Biochemist: The target is a DM2 domain-containing protein from Mesangiospermae.

Target sequence: AASNSPAAAAPKKRAATGLTKPRPVSPALQAGGGAAEIPRTEALKRLWAYIKQHNLQDPADKKVIVCDDKLKVLFGQERVGFLEVAKLLNPHFVK

Starting minibinder: SDPYEILRKMDDEQKEAFMEVVAVMEEFAEDGDEEEAVEMLKKIAKKFKGITKEEMKAIFDYYMKISGSESGKKVMKIFLKILD

Predicted complex (target, then binder):
Amino acid sequence: AASNSPAAAAPKKRAATGLTKPRPVSPALQAGGGAAEIPRTEALKRLWAYIKQHNLQDPADKKVIVCDDKLKVLFGQERVGFLEVAKLLNPHFVK
Amino acid sequence: SDPYEILRKMDDEQKEAFMEVVAVMEEFAEDGDEEEAVEMLKKIAKKFKGITKEEMKAIFDYYMKISGSESGKKVMKIFLKILD
Repeated sequence: AASNSPAAAAPKKRAATGLTKPRPVSPALQAGGGAAEIPRTEALKRLWAYIKQHNLQDPADKKVIVCDDKLKVLFGQERVGFLEVAKLLNPHFVK
Repeated sequence: SDPYEILRKMDDEQKEAFMEVVAVMEEFAEDGDEEEAVEMLKKIAKKFKGITKEEMKAIFDYYMKISGSESGKKVMKIFLKILD
């Protein structure tokens, strides 16, 4: 029986190198994001979208994010400042 | 000059754009492609209408202070030139 040859194409784009290069991610970030490698730019975008979708900003103080169970695993904190998010995410990108 | 007051002026698109600049700063620390950074930052800079160059400098200076990022200084210099 002939098997389908796959799927080996697409990821040879030069644009996937440099500042948008997918980076290996920690188990915690992989669990939240669903991929073993994610560009830093994409991970931050997805995280912000997640925060908005789940209404995790403190309504009395929108600069504060009140972590749900997933974000508590990721950040180890109950509350994080909006300006701290990228800093706290940085250890989850494995070199 | 208060970074969180500047943040409160930003709409959701501008907050996302702020996150994009921060991602460039952190990734530049690892790979350092200046030409790519200029290209990306030019596109992002268009989203900050209504926020002054001085306000943008203040919020990013604060971010770099709390993050301890040394490589972000070059990205910020590039970004501030684009805002001129």

Structural biologist: Every structure and outcome here comes from computer prediction, not from measurement.

Biochemist: The first variant is E27->Y + D31->E + I66->H. The binder's E27 touches target L19 and forms salt bridges with R23 and R40, its D31 pairs with R23, and its I66 rests against target E84. Should these mutations go into affinity maturation?

Structural biologist: No, they seem to undermine predicted binding severely, and no reliable bound arrangement emerges. Removing an acid from between two arginines is a plausible cause, but the three mutations can't be separated.

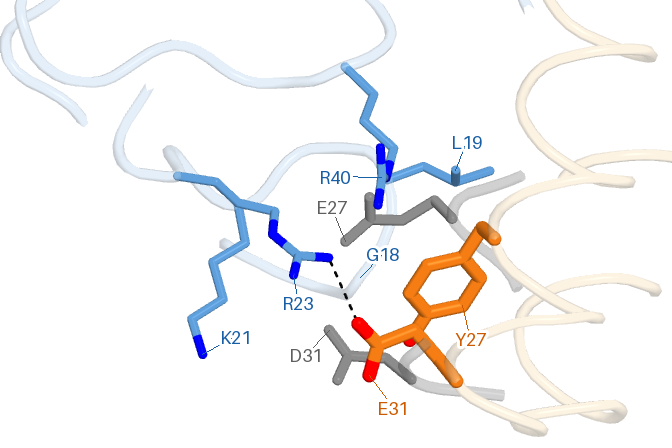
E27->Y and D31->E near target L19, R23 and R40, with old side chains gray, new ones orange and target residues blue. Dashes in these pictures mark polar contacts in a single prediction; the text follows the consensus of the predictions, so the two can differ.

Biochemist: Take K15->M + E26->Q + Y63->H. These binder residues lie against target W48 and F82, R40, and A86, respectively. Does the variant bind more strongly than the starting design?

Structural biologist: No, predicted binding roughly matches it. M15 adds target K62, Q26 adds N90 and a hydrogen bond to A86's backbone, and H63 only grazes L83 and A86. Opposing effects could be cancelling.

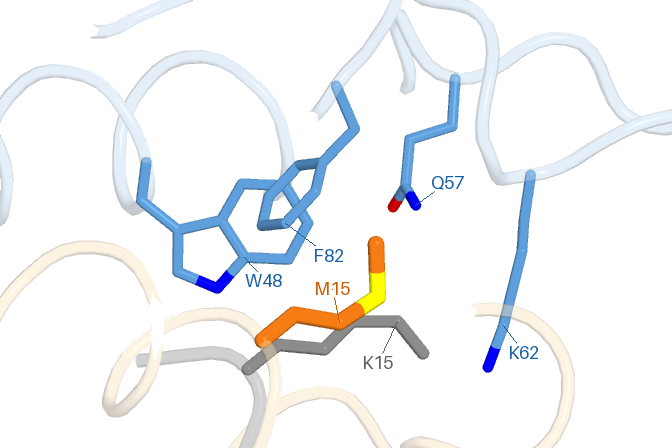
K15->M beside target W48, K62 and F82.

Biochemist: Evaluate D31->E alone, which lengthens the acid paired with target R23.

Structural biologist: There is no discernible effect on predicted affinity. E31 pairs with both K21 and R23, but exposed salt bridges often add little. The starting design remains the current lead.

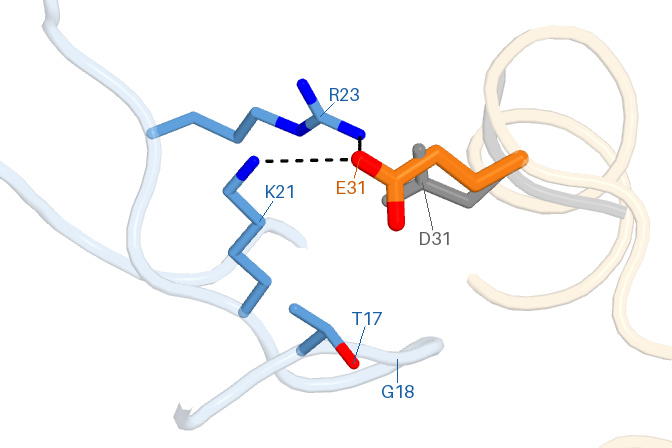
D31->E beside target K21 and R23.

Biochemist: Would Y63->H alone, replacing the ring against target A86, disrupt binding?

Structural biologist: No, it enhances predicted binding and becomes the current lead. H63 scarcely reaches target L83 and A86, so its own contacts don't explain the gain. The smaller ring may let the binder settle differently: its E27 now leans on target R23, and its R8 no longer sits near the like-charged target K63.

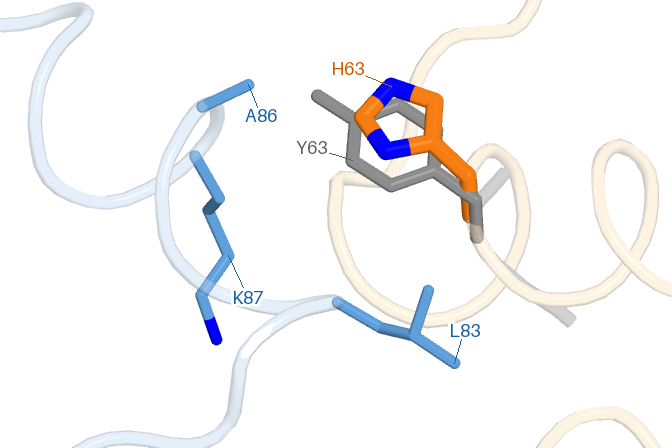
Y63->H beside target L83, A86 and K87.

Biochemist: Say we engineer in K15->M + E27->D + S67->D. The binder's K15 lies on target W48 and F82, E27 touches L19 and pairs with R23 and R40, and S67 brushes K87. Gain, loss or no real change?

Structural biologist: A predicted loss. M15 adds target K63, D27 keeps both salt bridges, and D67 meets K87. Elsewhere, binder E30 loses its bridge to R40 and I59 leaves L83. That may matter, but no single mutation can be blamed.

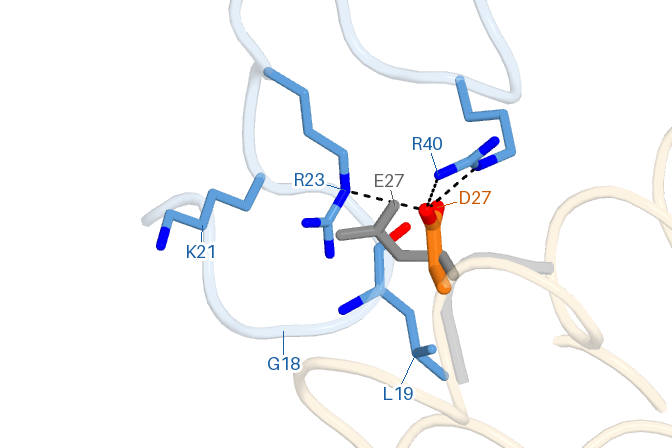
E27->D beside target L19, R23 and R40.

Biochemist: Is K15->M worth pursuing alone, replacing the lysine on target W48 and F82?

Structural biologist: No, it is predicted to bind worse. Methionine keeps both aromatic neighbours and adds target K62, so the contacts don't account for it. Perhaps lysine suits this spot because its chain can cover the rings while its charged tip stays in water.

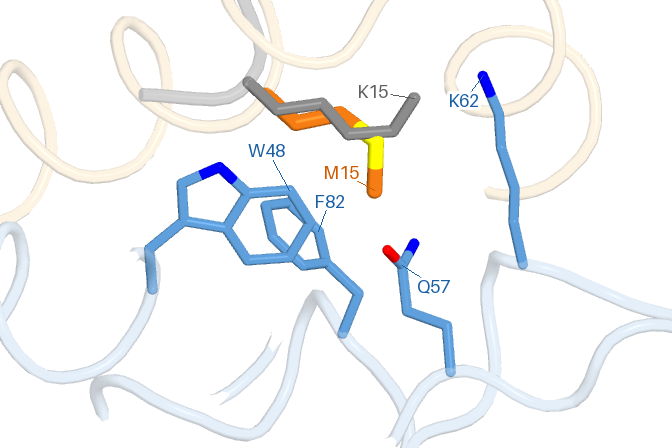
K15->M beside target W48, K62 and F82.

Biochemist: Next is E20->D + A23->Y + S67->Y. The binder's E20 pairs with target K45, A23 sits against R40 and T41, and S67 just reaches K87. Should these go into maturation?

Structural biologist: No, predicted binding falls sharply, leaving no trustworthy model of the complex. Tyrosine may not fit where alanine sits so close to the target helix, though either other mutation could contribute.

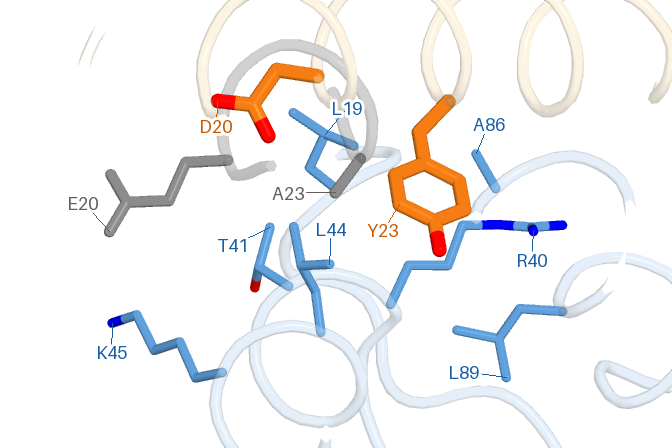
A23->Y and E20->D near target R40, T41, L44 and K45.

Biochemist: In the current lead, binder D31 pairs with target K21 and R23. Does D31->E strengthen binding here?

Structural biologist: No, predicted binding is about the same. Glutamate keeps both bridges, and binder I66 picks up target K87. Those long, flexible basic side chains apparently accommodate either acid.

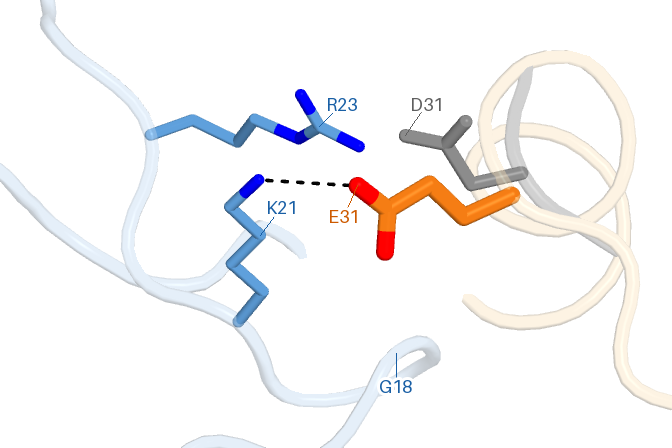
D31->E beside target G18, K21 and R23.

Biochemist: Evaluate Y4->I + M25->I + I66->V. The binder's Y4 lies against target K63 and L83, M25 has no regular partner, and I66 touches E84.

Structural biologist: Predicted affinity drops steeply, and the binder can't be placed with confidence. Two contacting side chains shrink, and branching near the backbone at 4 and 25 may strain their helices. The culprit is unresolved.

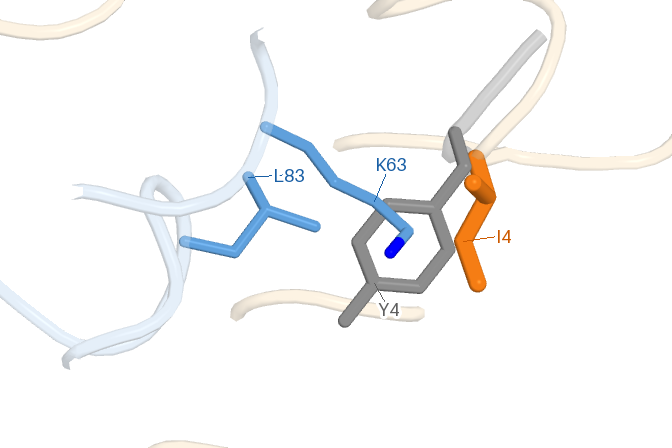
Y4->I beside target K63 and L83.

Biochemist: Would S1->Q + E20->Q + E27->D disrupt binding? The binder's S1 makes no lasting contact, E20 pairs with target K45, and E27 touches L19 and bridges R23 and R40.

Structural biologist: No, predicted binding improves, and this becomes the current lead. Q1 stays free, Q20 trades the salt bridge for a hydrogen bond to target T41's backbone, and D27 leaves L19 but holds both arginines. Binder E36 also gains a hydrogen bond to target T17. The new polar contacts may help, but credit belongs to the set, especially as D27 also appeared in a weaker variant.

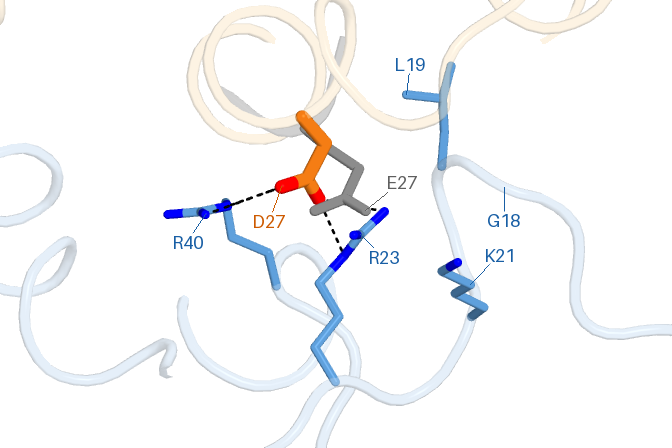
E27->D beside target L19, R23 and R40.

Biochemist: Say we make A23->G, removing the methyl against target R40 and T41. Gain, loss or no real change?

Structural biologist: A predicted loss. Glycine hardly touches R40, T41 or L44, and binder Q20 loses its hold on T41. Alanine probably both fills a small gap and steadies the helix.

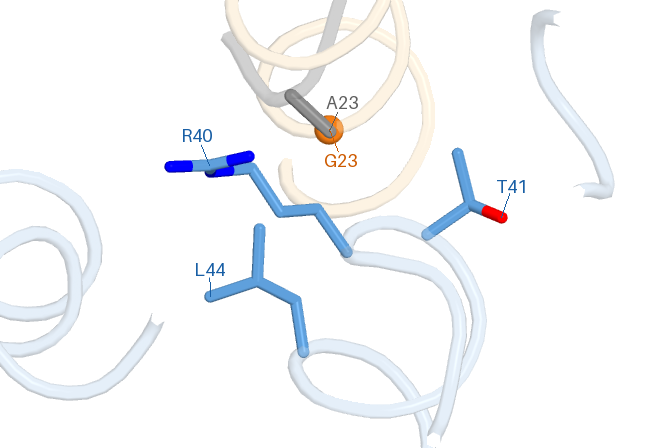
A23->G beside target R40, T41 and L44.

Biochemist: Is L7->I + Q20->N + E26->T worth pursuing? The binder's L7 rests on target F82 and L83, Q20 hydrogen-bonds to T41's backbone, and E26 touches R40 and hydrogen-bonds to N90.

Structural biologist: No, it is predicted to bind far worse. I7 keeps its partners, but the shorter N20 and T26 lose both hydrogen bonds. Lost reach is a likely factor, although none of these mutations is isolated.

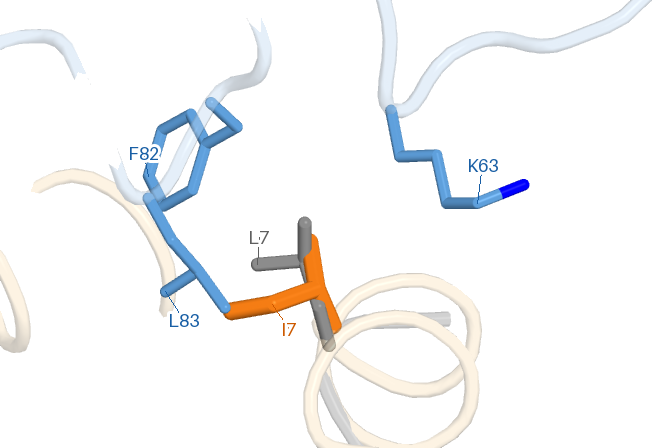
L7->I beside target K63, F82 and L83.

Biochemist: Consider K15->M + E36->A + Y62->E. The binder's K15 covers target W48 and F82, E36 hydrogen-bonds to T17 and the L19 backbone, and Y62 touches L83 and hydrogen-bonds to E84. Should these go into maturation?

Structural biologist: No, they seem to damage predicted binding badly, and the binder shifts position. M15 adds target K62, A36 has no stable contact, and E62 keeps L83 but loses the bond to E84, which it may repel. Releasing two separate anchors could explain the shift, with K15->M perhaps adding to the loss.

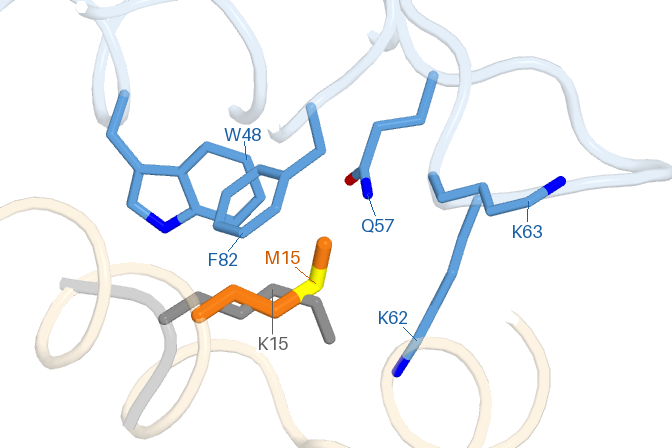
K15->M beside target W48, K62 and F82.

Biochemist: Does K15->M alone strengthen binding in the current lead, where the lysine still lies on target W48 and F82?

Structural biologist: No, predicted binding weakens. Methionine touches the same two rings, so again the contacts offer no explanation, but the preference for lysine holds in both backgrounds.

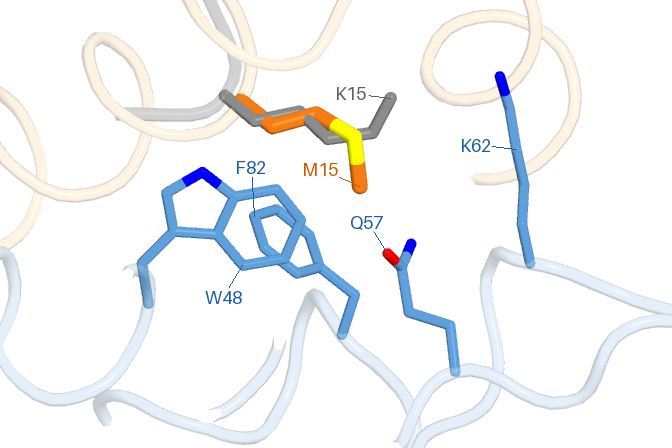
K15->M beside target W48 and F82.

Biochemist: Evaluate M19->R. The binder's methionine nestles among target L44, F82 and V85.

Structural biologist: Predicted affinity decreases greatly. Arginine gives up all three and touches only W48, while binder D12 loses W48 and K52. This hydrophobic pocket probably can't accommodate a charge.

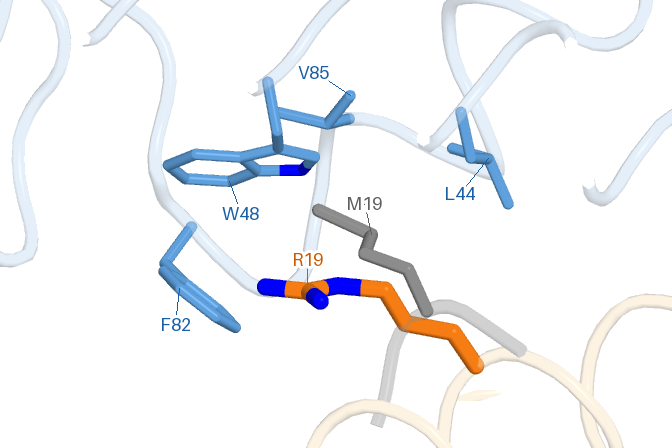
M19->R beside target L44, W48, F82 and V85.

Biochemist: Would M19->L, at that same spot against target L44, F82 and V85, disrupt binding?

Structural biologist: No, it enhances predicted binding and is carried forward. Leucine keeps L44 and F82 and exchanges V85 for W48. It is nonpolar and less flexible than methionine, so it may fill the pocket at a smaller cost in lost motion.

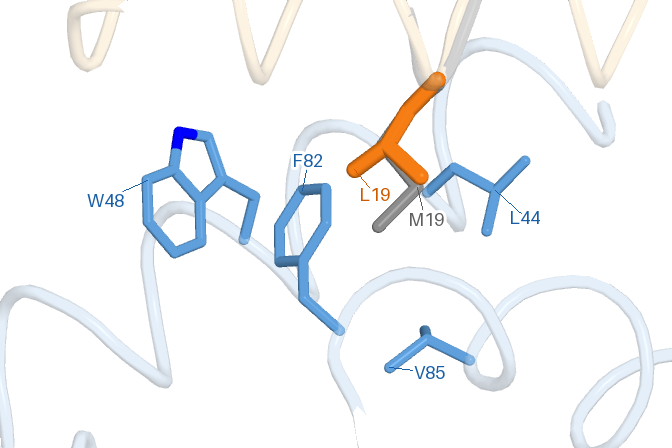
M19->L beside target L44, W48, F82 and V85.

Biochemist: Which design is best overall?

Structural biologist: That last one, carrying S1->Q + M19->L + E20->Q + E27->D + Y63->H. It is predicted to bind far better than the starting design, with a confidently modelled interface.

Final sequence: QDPYEILRKMDDEQKEAFLQVVAVMEDFAEDGDEEEAVEMLKKIAKKFKGITKEEMKAIFDYHMKISGSESGKKVMKIFLKILD

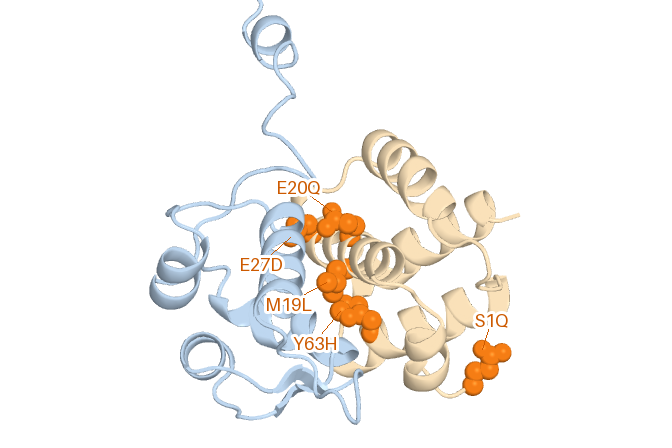
The whole final complex, with the target pale blue, the binder pale orange and side chains that differ from the start as orange spheres.

Biochemist: So what does this target want from a binder?

Structural biologist: The predictions favor a hydrophobic centre with a polar rim. On the binder, leucine at 19 fits among target L44, W48 and F82, while Y4, L7, F18, I59 and Y62 cover the F82 and L83 patch. Single mutations support lysine over methionine at 15, alanine over glycine at 23, and histidine over tyrosine at 63.

At the rim, binder acids at 27 and 31 face target R23, R40 and K21, and either acid serves at 31. Binder Q20, E26, E36 and Y62 hydrogen-bond to target T41, N90, the L19 backbone and E84, respectively, though their value is inferred only from combined mutations.

The predictions argue against a charge at binder position 19 and, less certainly, against bulk at 23, losing the acid at 27, or shortening those hydrogen-bonding side chains.